Minibinder edits against a DUF1854 domain-containing protein

The target was a DUF1854 domain-containing protein from a Bacillota bacterium.

Target sequence: MAAKELQEFSSINYLNPKEAVFAISEGGLLTLQLGTELYRKVDLYQAFPFSLEQKYISVRDEEGNEIGIIRDVAEFPAESQEAILTELRWRYYSPVITRILDVKDEFGHLYWDVETDHGFRKFVTRARDDGIFPIGGGRLLIVDMTGNRYEIEDYHRLDARSLRFLEPYI

Starting binder: SEDLEVKIFLVRRGGRQYRIFVLYDVETGLAVDIGPFPEHQEFLEELLKQPHVPLDDEYELVYDEEAGRYRLRRRQ

In silico complex, binder last:
Amino acid sequence: MAAKELQEFSSINYLNPKEAVFAISEGGLLTLQLGTELYRKVDLYQAFPFSLEQKYISVRDEEGNEIGIIRDVAEFPAESQEAILTELRWRYYSPVITRILDVKDEFGHLYWDVETDHGFRKFVTRARDDGIFPIGGGRLLIVDMTGNRYEIEDYHRLDARSLRFLEPYI
Amino acid sequence: SEDLEVKIFLVRRGGRQYRIFVLYDVETGLAVDIGPFPEHQEFLEELLKQPHVPLDDEYELVYDEEAGRYRLRRRQ
């Protein structure tokens, strides 16, 4: 006879915007003061790195342990917001795709070969969830399997070959 | 034009617990984005190879072939 287990609510540990203070150190590292505890370097991991960039962000220590979650960056004081956003721009900088050299669909994944304003890039996205997010005015955000972001400023302005590679997925 | 909300699910598989974040259109249920954080990407990919994905007692993801996306739906 199997025992019934009571479903336990595992809380999402949201950081309190009134208590958590983020800053950028002189060395360019994101710090977090939480009560009496100072984390000299924290890392940020977005749940929705291209569809909801400033909400549900996991904050982790140097060992990879989650300290807590930023529910919404906008809830924090301006100085903490600036520190968080600075780290996000640095960590998730989005090269601009200027040409698409190849896109191949293999077993539910897209393999990209592109030119960007910061050199050539090769990366993989999911085909099933698109991996391509329209953000208005012909702008596209493309997020690879590791969370790196790439931008197409206006897909209507891509050269014809690039557009043909992209068309099946927009 | 879209009314988007986030629901968070604690999903148990193989003795481990995962947090699945679903960004979805409230009117249609279509999932715009689904994420665990990066360390659980392989789990998400495996989970989303199925037409029906139970999330908890109340909700499931159901693949809508016409839309080409999962739809968040209440279970019976």

All structures and binding effects here were predicted by computation, and none was measured.

In trial 1, predicted affinity following Ile8→Phe + Phe21→Met + Leu48→Phe decreased relative to the starting binder, which served as the baseline. The pose shifted. On the binder's first strand, position 8 traded target Tyr56 for Ile12, while on the second, Met21 kept target Phe48 and Tyr56 but lost Ala47. The helical position 48 made no steady contact either way. Looser packing around target Tyr56 may have contributed.

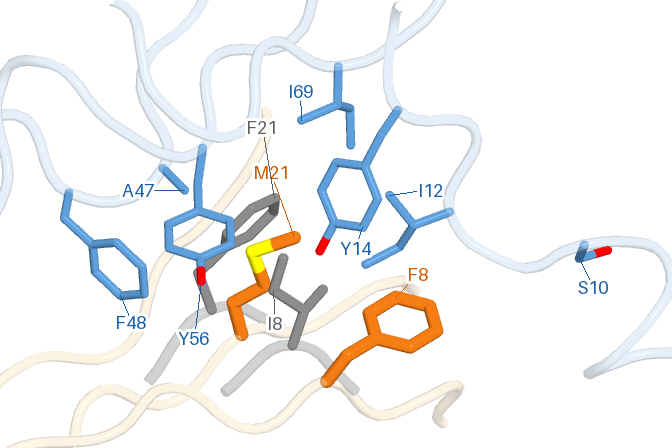
Phe21→Met and Ile8→Phe near target Ile12, Ala47, Phe48 and Tyr56, with old side chains gray, new ones orange and target residues blue. These views use one predicted model apiece and draw its polar contacts as dashes; a bond that most other predictions lack is treated as absent in the text.

Trial 2 built Arg19→Gly + Gln41→His + Leu44→Glu from the baseline and gave a far weaker predicted binder, with no reliable pose. Arg19, on the second strand, had formed a salt bridge with target Glu66, whereas the two helix positions had no steady contact. Glycine removed that bridge and may also have loosened the strand.

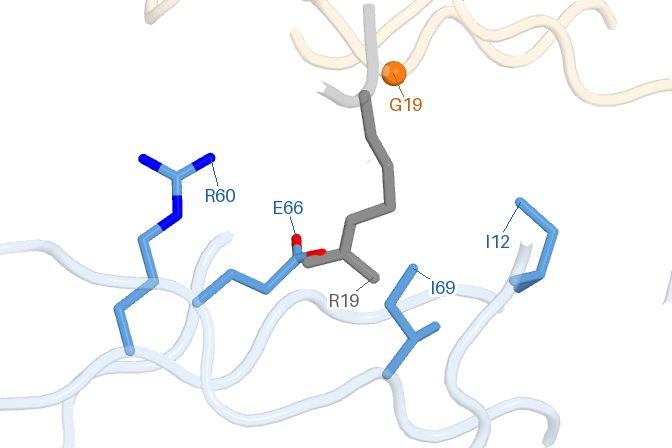
Arg19→Gly with target Ile12, Arg60, Glu66 and Ile69.

In trial 3, the binder bearing Phe21→Trp + Pro38→Phe was predicted to stick less well than the baseline. Phe38, in a binder loop, added target Gln46 to the proline's contact with Tyr45. However, the pose moved, Trp21 and Ile8 both lost target Tyr56, and Phe37 lost target Tyr45 and Gln46. The larger rings seemed to displace existing packing.

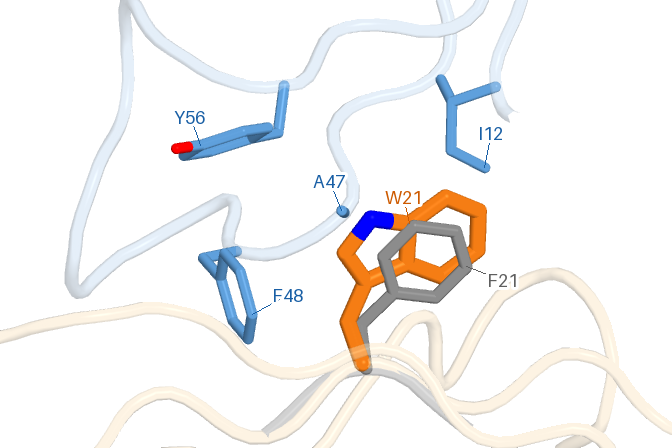
Phe21→Trp with target Ile12, Ala47, Phe48 and Tyr56.

Versus the baseline, the Leu10→Tyr + Leu23→Val variant of trial 4 was expected to be the weaker binder. Tyr10 lay against target Ser10, as the leucine had. The shorter Val23, on the second strand, kept target Phe48 and Leu52 but no longer reached Ser51. Either edit could have been responsible.

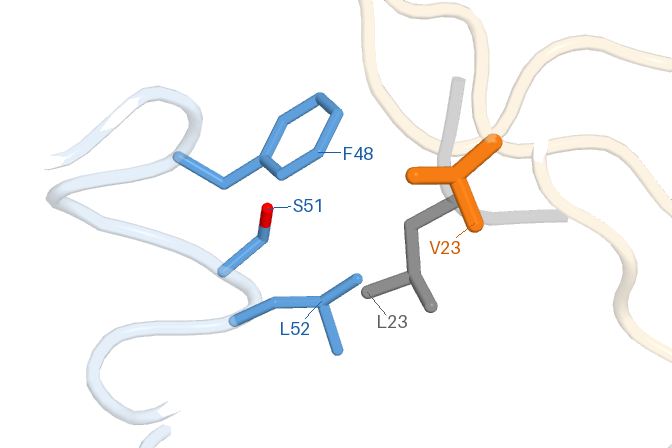
Leu23→Val with target Phe48, Ser51 and Leu52.

In trial 5, computed affinity following Val6→Leu + Phe21→Asn + Pro38→Leu fell far below the baseline, and the binder could not be placed with confidence. Val6 and Phe21 had both rested on target Phe48 and Tyr56, and Pro38 on target Tyr45. A small polar asparagine would probably cover that aromatic patch poorly, although its effect was not isolated.

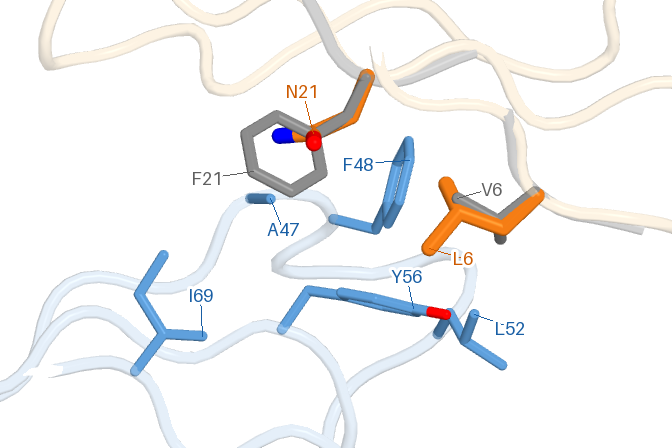
Val6→Leu and Phe21→Asn with target Ala47, Phe48, Leu52 and Tyr56.

Trial 6 introduced Leu10→Tyr + Asp33→Asn + Glu45→Val, yielding a much weaker predicted binder without a dependable pose. Asp33, on the third strand, had packed against target Phe48 and hydrogen-bonded to target Ser51, while the helical Glu45 only grazed target Met145. A neutral amide may have accepted that bond less well, but the other edits could also have mattered.

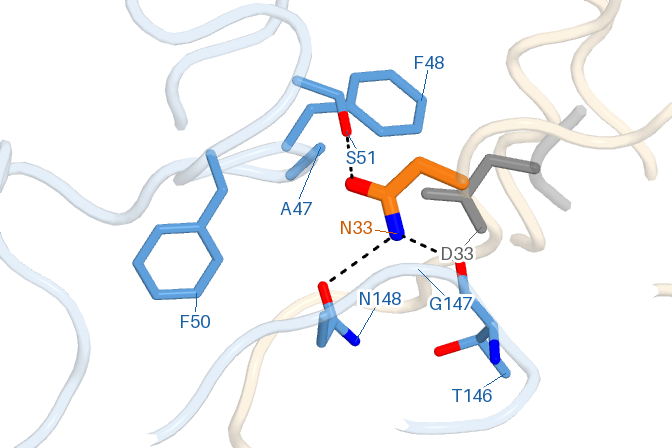
Asp33→Asn with target Phe48, Phe50 and Ser51.

In trial 7, the binder carrying Val6→Leu + Leu10→Tyr + Glu45→Pro was expected to stick far worse than the baseline. No trustworthy pose emerged, so the causes stayed speculative. Leu6 may have crowded target Phe48 and Tyr56, and proline, lacking a backbone NH, may have disrupted the binder's helix.

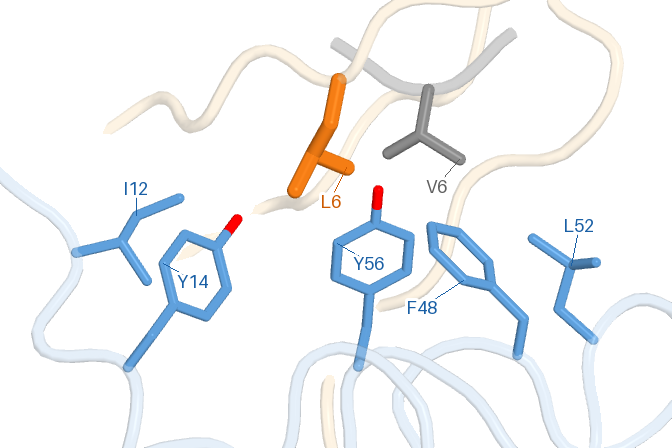
Val6→Leu with target Phe48, Leu52 and Tyr56.

Against the baseline, trial 8's Ile8→Glu + Glu45→Tyr variant was predicted to be the weaker binder. Glu8 left target Tyr56, packed on Ile12 and hydrogen-bonded to Tyr14. The binder's Tyr45 reached target Tyr111 and Val124, and its Phe21 gained target Ile12. These additions apparently did not repay replacing a hydrophobic group with a charge beside the aromatic patch.

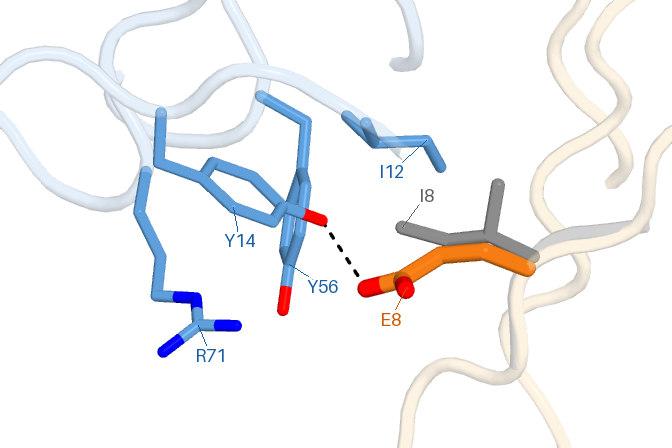
Ile8→Glu with target Ile12, Tyr14 and Tyr56.

In trial 9, modelled affinity following Asp33→Glu + Ile34→His + Glu39→Gln decreased from the baseline. In a shifted pose, Glu33 kept its hydrogen bond to target Ser51 and added bonds to the backbone of Phe50 and Ser51. His34 lost a faint contact with target Phe48. In the binder's loop, Gln39 still touched target Arg60 but could not form the glutamate's salt bridge, a loss that may have outweighed the new bonds.

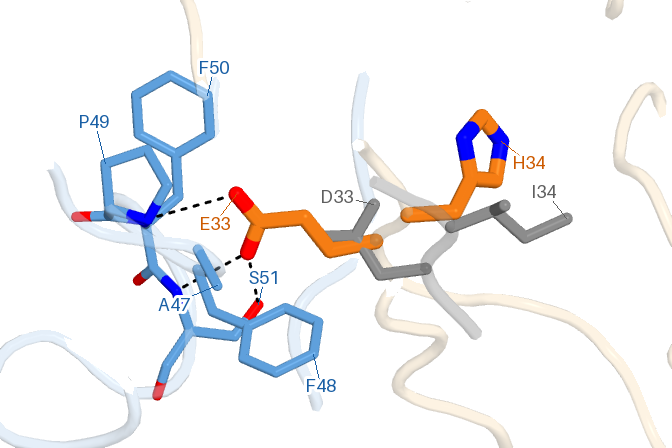
Asp33→Glu and Ile34→His with target Phe48, Phe50 and Ser51.

Trial 10 made Gln17→Thr + Pro36→Ala + Phe37→Tyr from the baseline and produced a stronger predicted binder. The loop residue Tyr37 retained target Tyr45, Gln46, Ala47 and Ser58, exchanged Ile69 for Tyr56, and hydrogen-bonded to the Tyr56 backbone. Ala36 brushed target Gln46 and Ala47, and Thr17 remained peripheral. The pose shifted, and binder Arg19 no longer sat near the like-charged target Arg60. Better loop seating or less repulsion could have helped. This variant became the baseline.

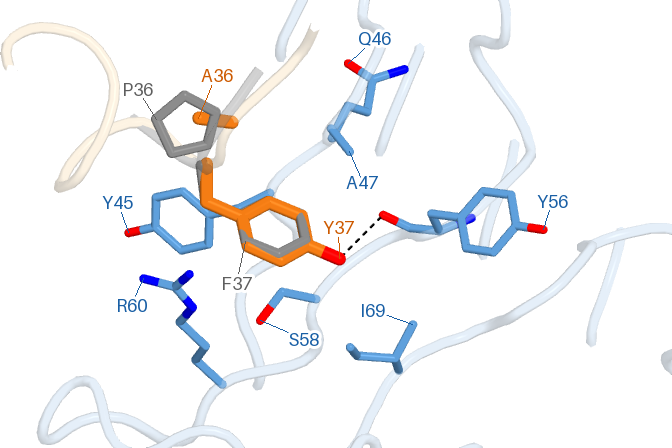
Phe37→Tyr and Pro36→Ala with target Tyr45, Gln46, Ala47, Tyr56 and Ser58.

In trial 11, the binder with Val6→Phe + Ile8→Phe + Arg19→Tyr was predicted to stick much less well than the new baseline, and its pose was uncertain. Val6 had contacted target Phe48 and Tyr56, and Ile8 target Ile12 and Tyr56. Rings may have overfilled this space, while Tyr19 removed the charge paired with target Glu66.

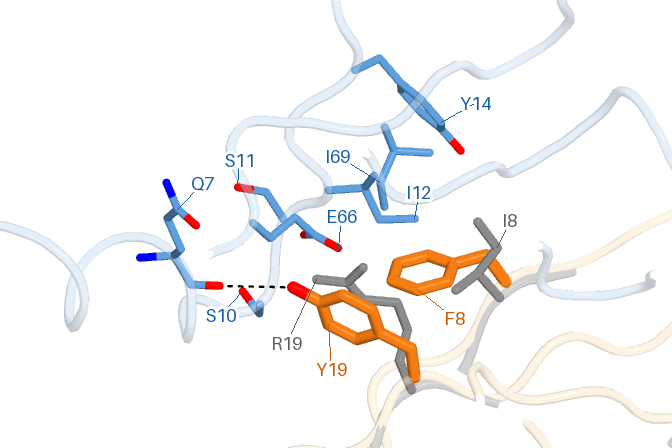
Arg19→Tyr and Ile8→Phe with target Ile12, Tyr14 and Glu66.

Compared with the baseline, the Arg12→Leu + Arg19→Ala + Ile34→Met variant of trial 12 was predicted to bind more weakly. Positions 12 and 34 still made little or no contact. In an altered pose, Ala19 met target Phe9 but gave up Ile12 and the Glu66 salt bridge. A new backbone hydrogen bond between binder Ala36 and target Ala47 apparently did not compensate.

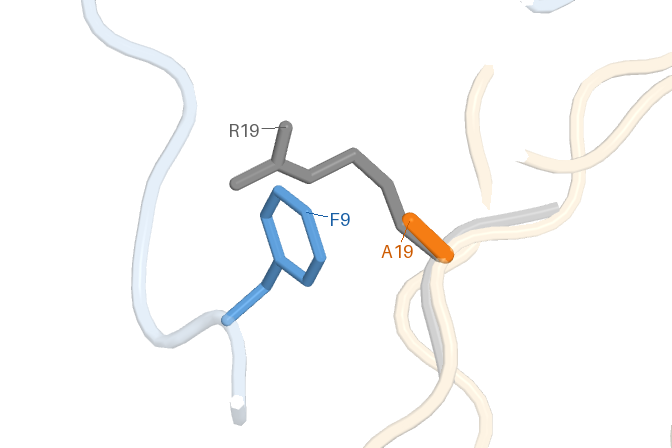
Arg19→Ala with target Phe9.

In trial 13, predicted affinity following Arg19→Glu + Glu39→Asp dropped below the baseline. Asp39 preserved the salt bridge to target Arg60 and touched target Tyr45. Glu19, however, placed a negative charge beside target Glu66, and binder Tyr37 lost both its packing and its hydrogen bond with target Tyr56. Charge repulsion was a plausible cause.

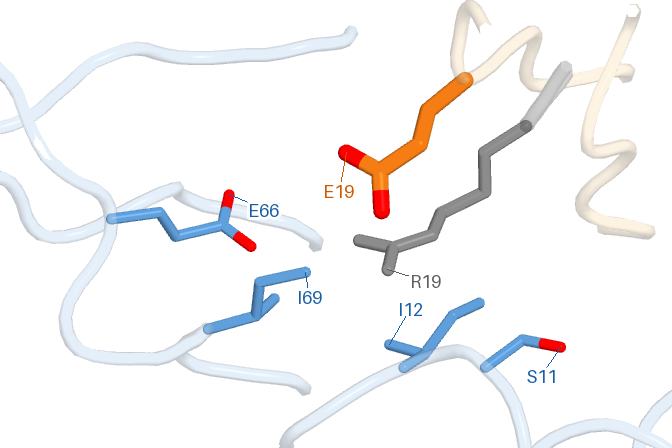
Arg19→Glu with target Ile12, Glu66 and Ile69.

Trial 14 put Asp33→Glu + Gly35→Lys + Tyr37→Glu into the baseline, giving a weaker predicted binder with a shifted pose. Glu33 still bonded to target Ser51, and Lys35 leaned on target Phe48. Glu37 found target Phe9 and a salt bridge with Arg60 but abandoned all of the ring's contacts, suggesting that an ion pair could not replace broad packing here.

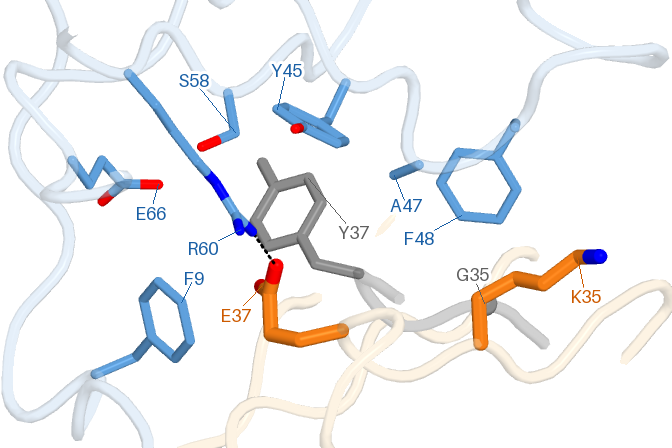
Tyr37→Glu and Gly35→Lys with target Phe9, Tyr45, Phe48 and Arg60.

In trial 15, the binder bearing Tyr37→Phe + Glu58→Asp was predicted to stick about as well as the baseline, which was retained. Position 58 stayed off the interface. Phe37 lost the hydrogen bond but kept the packing and added target Ile57 and Ile69, while the shifted pose returned binder Arg19 to the vicinity of target Arg60. The ring thus seemed to matter more than the hydroxyl, which probably did not explain trial 10 alone.

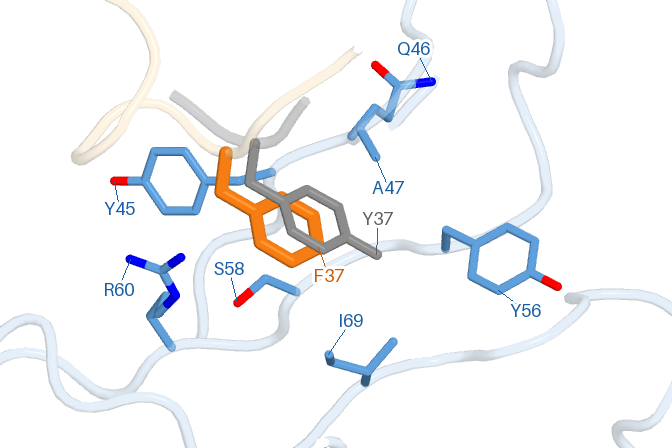
Tyr37→Phe with target Tyr45, Tyr56, Ser58 and Ile69.

Versus the baseline, trial 16's Leu10→Lys + Leu23→Tyr variant was predicted to be the stronger binder. Lys10 let go of target Ser10. Tyr23 packed on target Phe48 and Leu52 and also reached Ser51, which Leu23 no longer touched in the baseline. Fuller coverage of this target loop may have helped, though the edits were not separated. Both were carried into the new baseline.

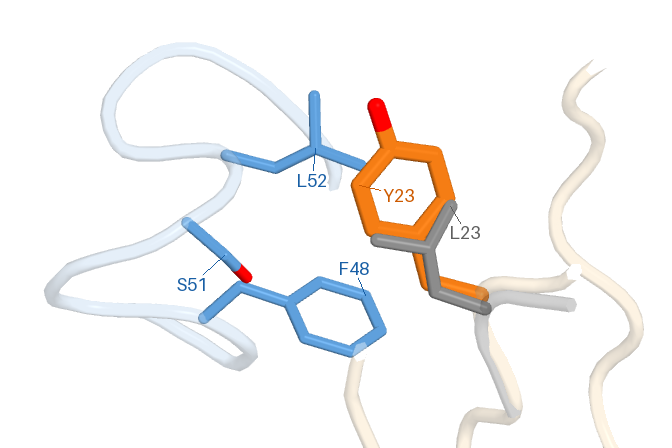
Leu23→Tyr with target Phe48, Ser51 and Leu52.

In trial 17, computed affinity following Tyr23→Phe + Tyr37→Pro fell sharply from the baseline. Phe23 kept the tyrosine's contacts, but the pose shifted and Pro37 merely grazed target Arg60. Losing the ring that had spanned target Tyr45, Gln46, Ala47, Tyr56 and Ser58 was the likelier cause.

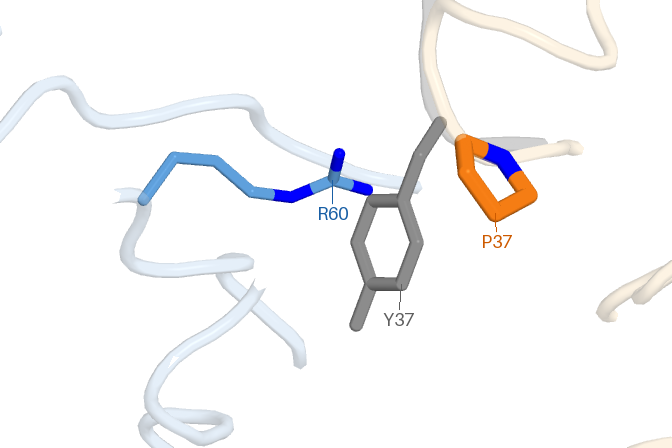
Tyr37→Pro with target Arg60.

Trial 18 built Lys10→Asn + Tyr23→Asp from the baseline, and the predicted binding was about equal, so neither edit was kept. Asn10 skimmed target Ser10, Asp23 held target Phe48 and Leu52 without Ser51, and binder Ala36 gained a backbone hydrogen bond to target Ala47. The contacts did not clearly explain why aspartate was tolerated when the valine variant, touching the same residues, had fared worse.

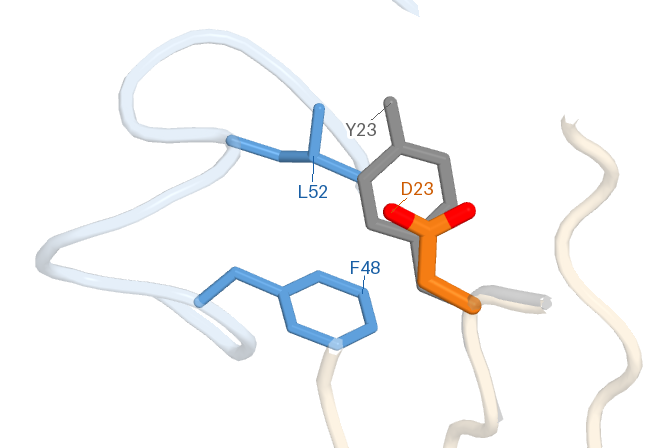
Tyr23→Asp with target Phe48 and Leu52.

The best design came from trial 16 and carried Leu10→Lys + Gln17→Thr + Leu23→Tyr + Pro36→Ala + Phe37→Tyr. It was predicted to bind far better than the starting binder, with a confidently modelled interface.

Final binder: SEDLEVKIFKVRRGGRTYRIFVYYDVETGLAVDIGAYPEHQEFLEELLKQPHVPLDDEYELVYDEEAGRYRLRRRQ

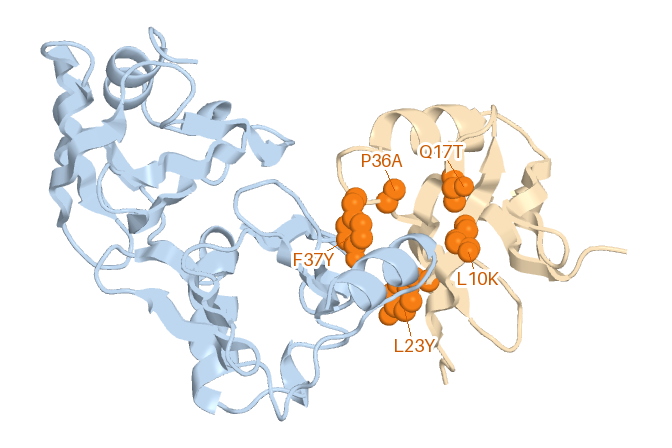
The final complex, with the target pale blue, the binder pale orange and side chains differing from the start as orange spheres.

The predictions favored a binder that covered target Phe48 and Tyr56 with Val6, Ile8 and Phe21, and laid an aromatic ring at position 37, tyrosine or phenylalanine, across target Tyr45, Gln46, Ala47, Tyr56 and Ser58, with Pro38 alongside. Around that packing they favored Arg19 opposite target Glu66, an acidic residue at 39 opposite target Arg60, and Asp33 bonded to target Ser51. Tyrosine suited position 23, against target Phe48, Ser51 and Leu52, but a ring there did not appear essential, and position 10 accepted lysine or asparagine.

Since edits came in groups, the warnings remained inferences. The predictions disfavored bulkier residues at 6, 8 and 21, polar replacements at 8 or 21, tyrosine at 10, loss of either flanking charge and removal of the ring at 37. New contacts elsewhere generally did not make up for disturbing this arrangement.